Minibinder mutations against a DUF6898 domain-containing protein

The target is a DUF6898 domain-containing protein from Hyphomicrobiales, and the sequence used may be just one domain of it. Its site combines strand residues, a loop and one face of a helix, with hydrophobic side chains bordered by charged ones.

Target sequence: MKSPPFSDPNEPDLGEVYLEMTSIGGALKVSAIHVATGVEVSSMAPANAARADLQRLMLGKLRARLKREGRI

Starting binder, 86 residues: SRSLEEVLEEFERVAKISGAGFFVDHFKQTMKEKGLREAAKSFYKFVVSFYEDWNPEPLSDEEILAMSEEEIKRLLEEFIEFLKKQ

Predicted structure:
Amino acid sequence: MKSPPFSDPNEPDLGEVYLEMTSIGGALKVSAIHVATGVEVSSMAPANAARADLQRLMLGKLRARLKREGRI
Amino acid sequence: SRSLEEVLEEFERVAKISGAGFFVDHFKQTMKEKGLREAAKSFYKFVVSFYEDWNPEPLSDEEILAMSEEEIKRLLEEFIEFLKKQ
Repeated sequence: MKSPPFSDPNEPDLGEVYLEMTSIGGALKVSAIHVATGVEVSSMAPANAARADLQRLMLGKLRARLKREGRI
Repeated sequence: SRSLEEVLEEFERVAKISGAGFFVDHFKQTMKEKGLREAAKSFYKFVVSFYEDWNPEPLSDEEILAMSEEEIKRLLEEFIEFLKKQ
């Protein structure tokens, strides 16, 4: 699944991010992969969560992981 | 102290600003279907999965299911304050 590029003047541009959502037992497993580094974050969400909200939150989670690991 | 309903109203207002309103919707639906403690359990599991920088004391399913309403309100209030600082 592709997501639109995210741009925020106060946040570094991540480049390409791959998002995947899989239905598991009445919930969603959501994964975001930073293409340039291969870093992946995953979360579980309620099945009725809006995709746009999930995309925004997963990008934030990925950015935080990349900052913590010194990749950005 | 505030009622649970008042805490949930603030939670909804704050969560919608950050695009996290679906956590509140899920909490309310689970509370109606399975009770407050089950709602607290699923809420905790989902939000710790999403917010790596929110470091509440680790809680098992059994510990959450034993929490009082006041303890659950306090957990919600802690998360609300975390969201305000995002």

All structures and outcomes here were computed, so every statement about binding is a prediction from a modeled interface and not a measurement.

In the starting model, binder helix 2 placed F22 and H26 near target P46. From helix 3, binder F46 covered target A27 and M44 to P46, S49 hydrogen-bonded to the target strand, and F50 reached target L57 and M58. Binder E52, in the following loop, faced target K61, R65 and R68. All mutations were in the binder, each mutant being built on and compared with the best design so far.

1. F46->V + F50->R was predicted to be severely damaging. The model found no reliable binding pose. Binder F46 had lain on target A27, M44, A45 and P46, and F50 on S43, A45, L54, L57 and M58. Valine probably covered too little of the first patch, while arginine brought a charge to the largely hydrophobic second.

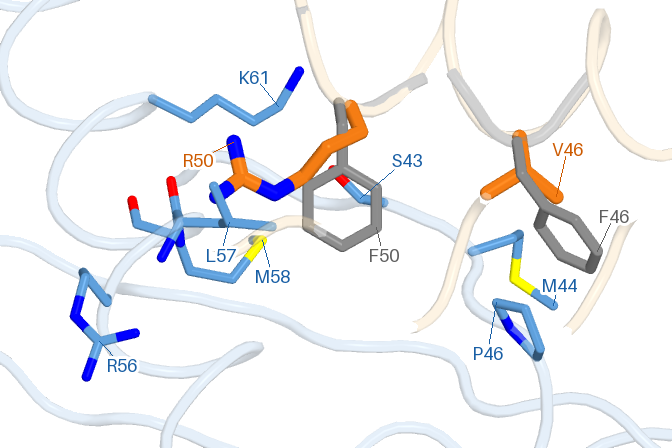
F50->R and F46->V laid onto the earlier pose near target S43, M44, P46, L57 and M58, with old side chains gray, new ones orange and target residues blue. These views use one predicted model apiece and draw its polar contacts as dashes; the text counts only contacts that most of the models share.

2. G19->L + Y51->H + E52->T was also predicted to be highly damaging, and left the binding mode uncertain. Binder G19 and Y51, both in loops, had only grazed the target helix around L57. Binder E52, however, had formed salt bridges with target K61, R65 and R68, which a short, neutral threonine cannot replace.

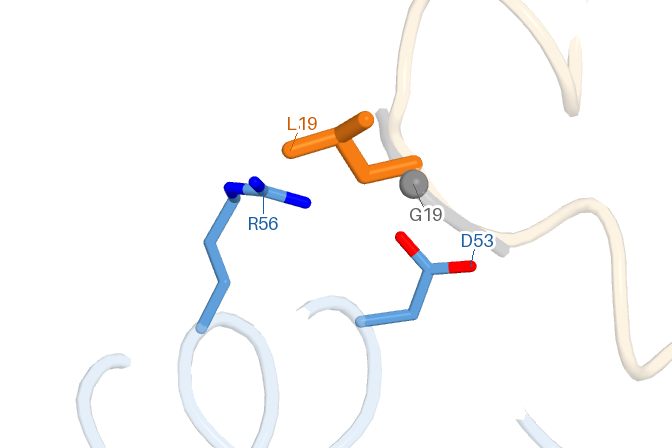
G19->L laid onto the earlier pose, beside target D53 and R56.

3. For F22->M + F46->L the prediction was damaging, by a plain but smaller margin. No dependable complex emerged. Binder F22 had rested against target P46, A49, D53, L54 and L57. Both replacements were hydrophobic, which suggested that shape mattered as well as hydrophobicity at one or both positions.

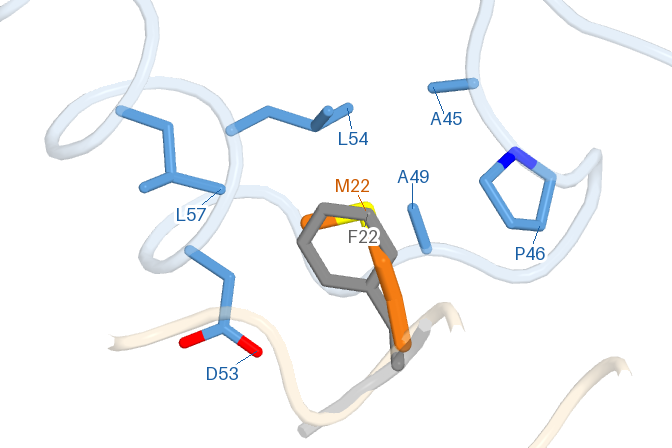
F22->M among target P46, A49, D53, L54 and L57.

4. S18->Q + F46->A came out as strongly damaging in the prediction. The binder could not be placed with confidence. Its S18, in helix 1, had scarcely reached target L57, so the likelier cause was cutting F46 to a methyl group too short to cover target A27 and M44 to P46.

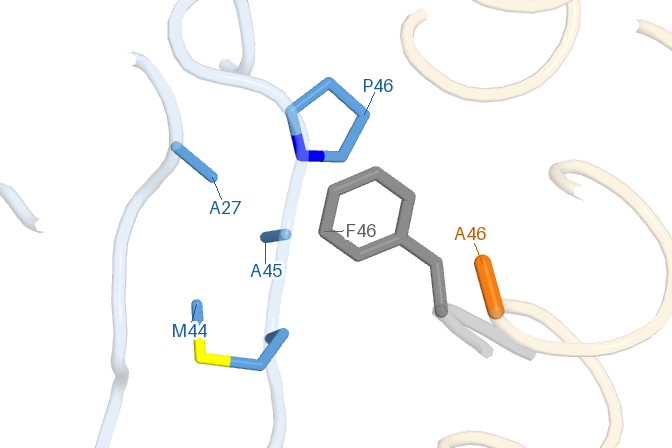
F46->A facing target A27, M44, A45 and P46.

5. G19->S + Y51->E was predicted to be clearly damaging, again without a trustworthy pose. Both original residues had only brushed the target, so contacts did not explain the result. Glycine permits unusual backbone angles and tyrosine can support a fold, so the binder's own shape may have suffered.

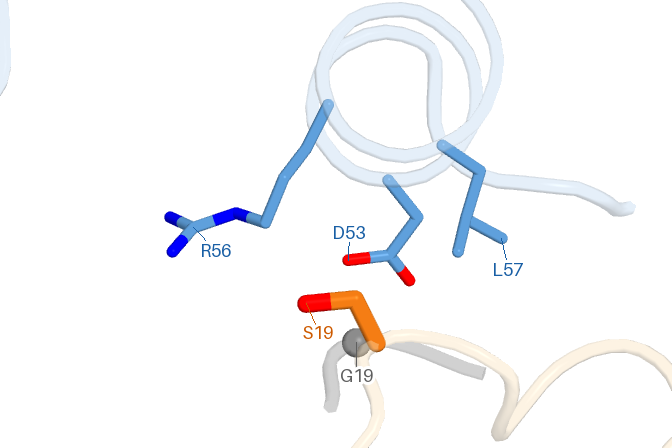
G19->S near target D53, R56 and L57.

6. A severely damaging effect was predicted for A20->R + S49->K + D53->Y. The pose became unresolved. Binder A20 and D53 had been marginal, near target L57 and R68 respectively, but binder S49 had hydrogen-bonded to target S43, M44 and K61. A long lysine probably could not fit where the small hydroxyl met the strand.

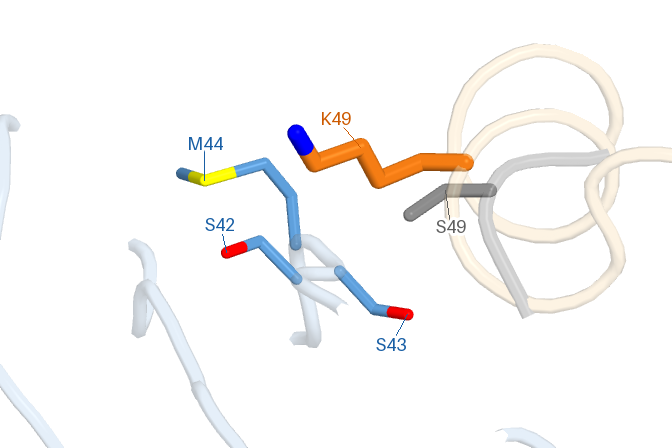
S49->K laid onto the earlier pose, against target S42, S43 and M44.

7. F22->I + H26->S was predicted to be highly advantageous and became the best design so far. Binder I22 kept target A49, D53 and L57 but gave up P46 and L54, while binder S26 still touched P46. Elsewhere in the binder, F23 gained packing on target L57 and F50 lost it on L54. Two smaller side chains may have let helix 2 settle more comfortably, although neither mutation was tested alone.

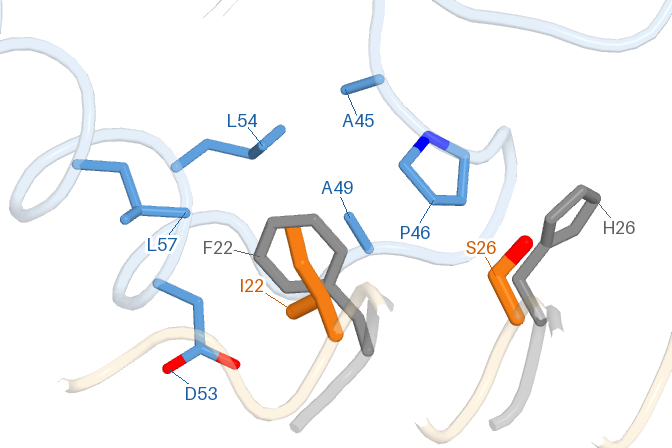
F22->I and H26->S with target P46, A49, D53, L54 and L57.

8. F23->E + E52->Q was expected to be very damaging. No convincing pose remained. The first mutation put a carboxylate where binder F23 had packed on hydrophobic target L57. The second kept the size of binder E52 but removed the charge that paired with target R65 and R68. Either could account for the loss.

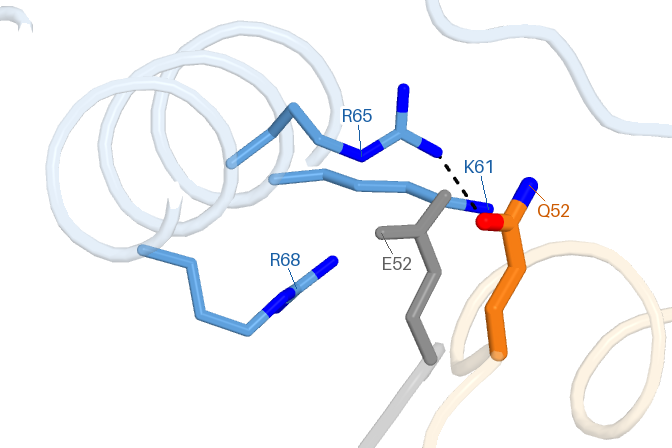
E52->Q beside target K61, R65 and R68.

9. Modeling predicted F46->W + E52->W to be heavily damaging, with no settled arrangement of the two chains. Tryptophan kept binder position 46 aromatic but may have been too large for the surface at target A27 and M44 to P46. At binder position 52 it offered no counter-charge to the target arginines.

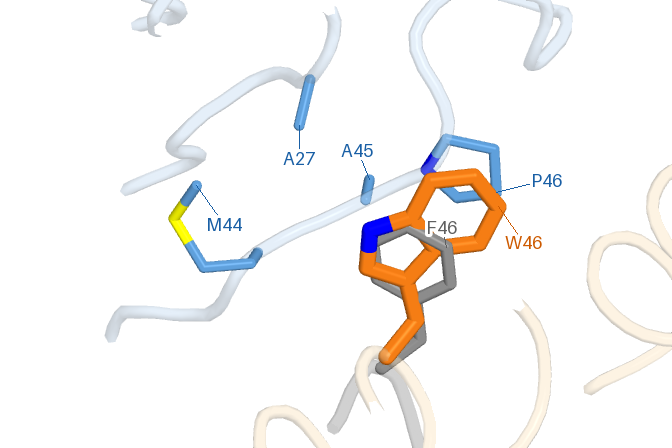
F46->W over target A27, M44, A45 and P46.

10. F46->M + F50->N was likewise predicted to be severely damaging. The model could not position the binder reliably. Methionine lacked the flat face of binder F46, and a short, polar asparagine seemed a poor partner for target L57 and M58, which binder F50 had covered.

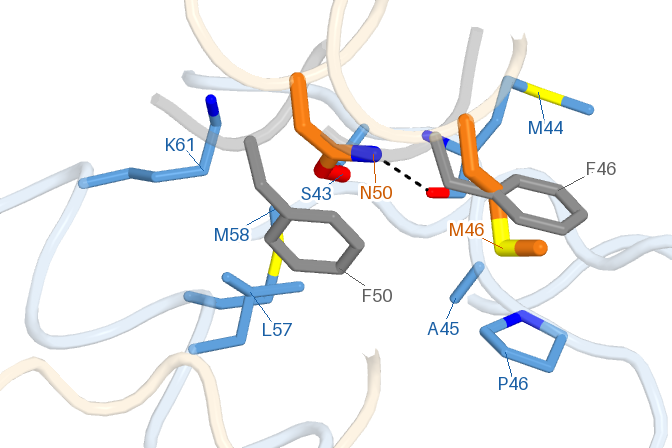
F50->N and F46->M along target S43 to P46, L57 and M58.

11. The prediction for F46->Y + E52->G was strongly damaging. Here the contacts could still be read. Binder Y46 stayed on target M44, A45 and P46 but lost A27, while binder G52 made no lasting contact in place of the salt bridges to target R65 and R68. A similar ring could evidently occupy the patch, though its cost could not be separated from that of the lost charge.

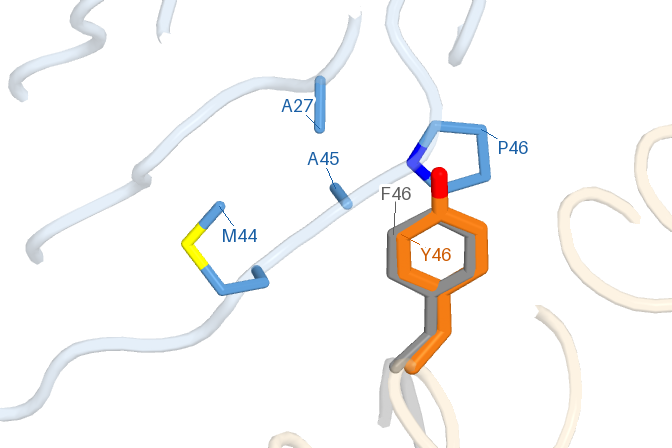
F46->Y with target A27, M44, A45 and P46.

12. G21->R + F50->M was predicted to be plainly advantageous and was carried forward. Binder G21 had had no stable contact, whereas R21 just reached the oppositely charged target D53. Binder M50 kept packing on target S43, L57 and M58, lost A45 and added a backbone hydrogen bond to S43. Binder S49 traded its backbone bond to S43 for a side-chain one, and binder F23 gained target P46. Methionine's flexibility may have eased the approach to the strand, but the arginine could also have contributed.

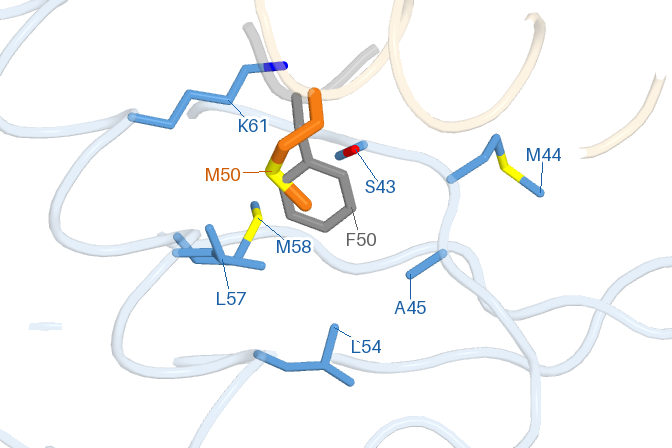
F50->M between target S43 to A45 and L54, L57, M58 and K61.

13. A clearly advantageous result was predicted for F23->Y + D25->N + Q29->R, which became the best design so far. Binder Y23 held target L57 but left P46, and position 25 had no persistent contact before or after. Binder R29 kept the hydrogen bond that Q29 had made to target N48 and also packed against it, while binder M50 gained target K61. The longer arginine reaching along the target loop was one plausible source of the gain.

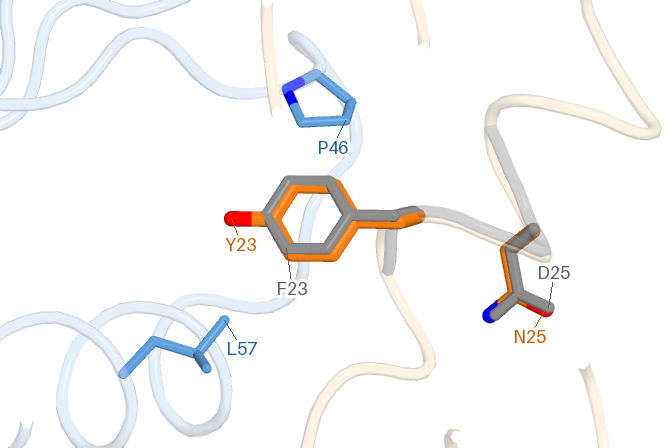
F23->Y and D25->N near target P46 and L57.

14. F46->I + E52->R was predicted to be extremely damaging. A credible pose was lacking. Branched isoleucine replaced the binder's ring on target A27 and M44 to P46, and the charge reversal probably turned attraction to target K61, R65 and R68 into repulsion.

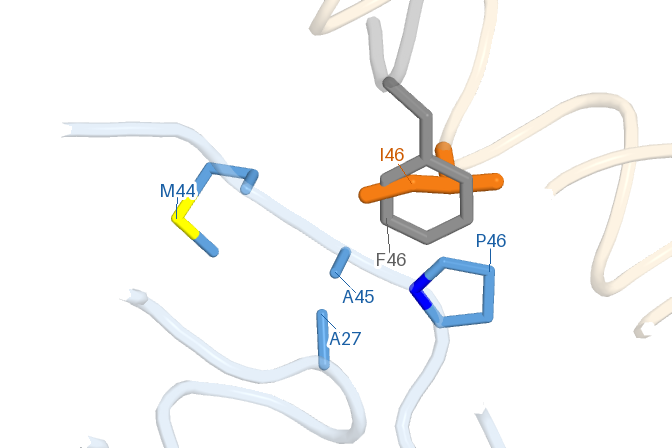
F46->I next to target A27, M44, A45 and P46.

15. G19->A + M50->L, though chemically modest, was predicted to be severely damaging. The binding mode was no longer well defined. Binder M50 had fitted among target S43, L57, M58 and K61, where branched leucine might sit less well. Yet binder G19, only glancing off target L57, had also been replaced in mutants 2 and 5, so its loss was an equally possible cause.

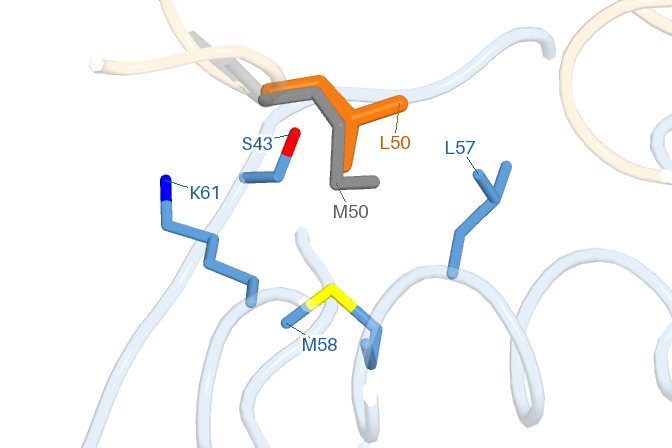
M50->L laid onto the earlier pose, among target S43, L57, M58 and K61.

16. I22->T + S26->A + R29->A gave a strongly damaging prediction. Binder T22 retained target A49 but lost D53 and L57, A26 still touched target P46, and A29 no longer reached target N48. Binder S49 regained a backbone hydrogen bond to target S43, which apparently could not offset the reduced hold of helix 2.

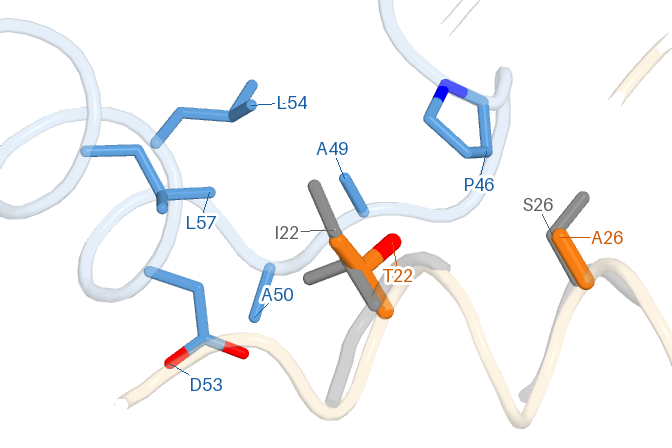
I22->T and S26->A with target P46, A49, D53 and L57.

17. S26->T + R29->Q + D53->I was predicted to be highly damaging too. Binder T26 stayed on target P46, and Q29 kept the hydrogen bond to target N48 without the packing. Binder I53 lost the salt bridge that the aspartate had by then formed with target R68. Binder E52 also lost its bridge to target R65, and both it and M50 stopped packing on K61. Although binder S49 gained contacts with target S43 and M44, loosening at the basic patch probably outweighed them.

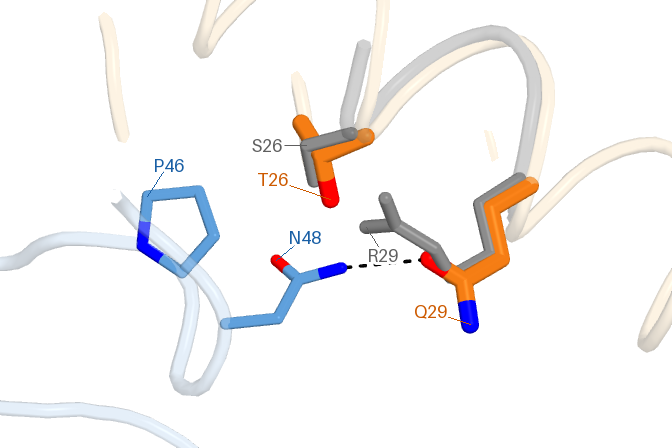
R29->Q and S26->T beside target P46 and N48.

18. For S18->L + G19->A + F46->S, the expected effect was severely damaging. No firm pose was obtained. Binder positions 18 and 19 had contributed little direct contact, but serine left a small polar group where F46 had covered target A27 and M44 to P46. Losing the loop glycine may have added to the harm.

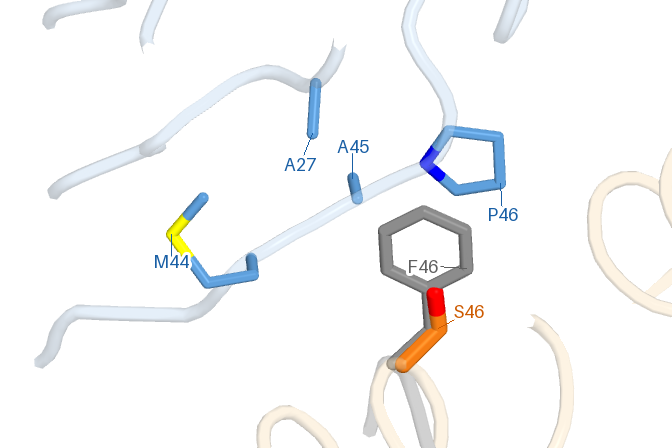
F46->S opposite target A27, M44, A45 and P46.

19. I22->F + F46->L was predicted to be very damaging, and its docking was uncertain. It replaced binder I22, on target A49, D53 and L57, with the original bulky ring, and removed the ring at binder position 46. Since the starting design had a pose with F22, and mutant 3 had also lacked one with L46, the leucine was the stronger suspect.

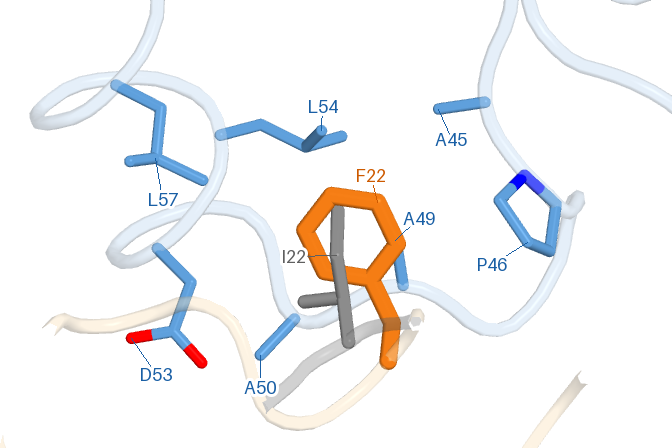
I22->F among target P46, A49, D53, L54 and L57.

The best design overall was mutant 13, carrying G21->R + F22->I + F23->Y + D25->N + H26->S + Q29->R + F50->M. It was predicted to bind far better than the start, with a confidently modeled interface in which binder R21 formed a salt bridge with target D53.

Final sequence: SRSLEEVLEEFERVAKISGARIYVNSFKRTMKEKGLREAAKSFYKFVVSMYEDWNPEPLSDEEILAMSEEEIKRLLEEFIEFLKKQ

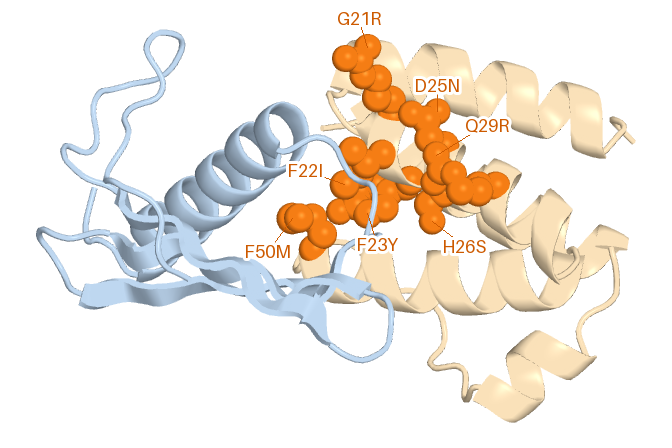
The final complex, with the target pale blue, the binder pale orange and side chains that differ from the start as orange spheres.

The predictions favor a binder that covers this target's hydrophobic center and matches the charges around it. On helix 3, they favor phenylalanine at binder position 46 over target A27 and M44 to P46, a small hydrogen-bonding serine at 49 against the strand, and flexible, hydrophobic methionine at 50 against target L57 and M58. In the following loop, they favor acidic binder residues at 52 and 53, facing target K61, R65 and R68.

On binder helix 2, the favored set is compact, hydrophobic isoleucine at 22 and an aromatic ring at 23 on target L57, serine at 26 beside target P46, and arginines at 21 and 29 for target D53 and N48.

The predictions argue against replacing binder F46, E52 or G19, lengthening S49, or putting short polar or charged side chains at binder positions 22, 23 and 50. Every mutant combined several mutations, so each preference is an inference from those combinations.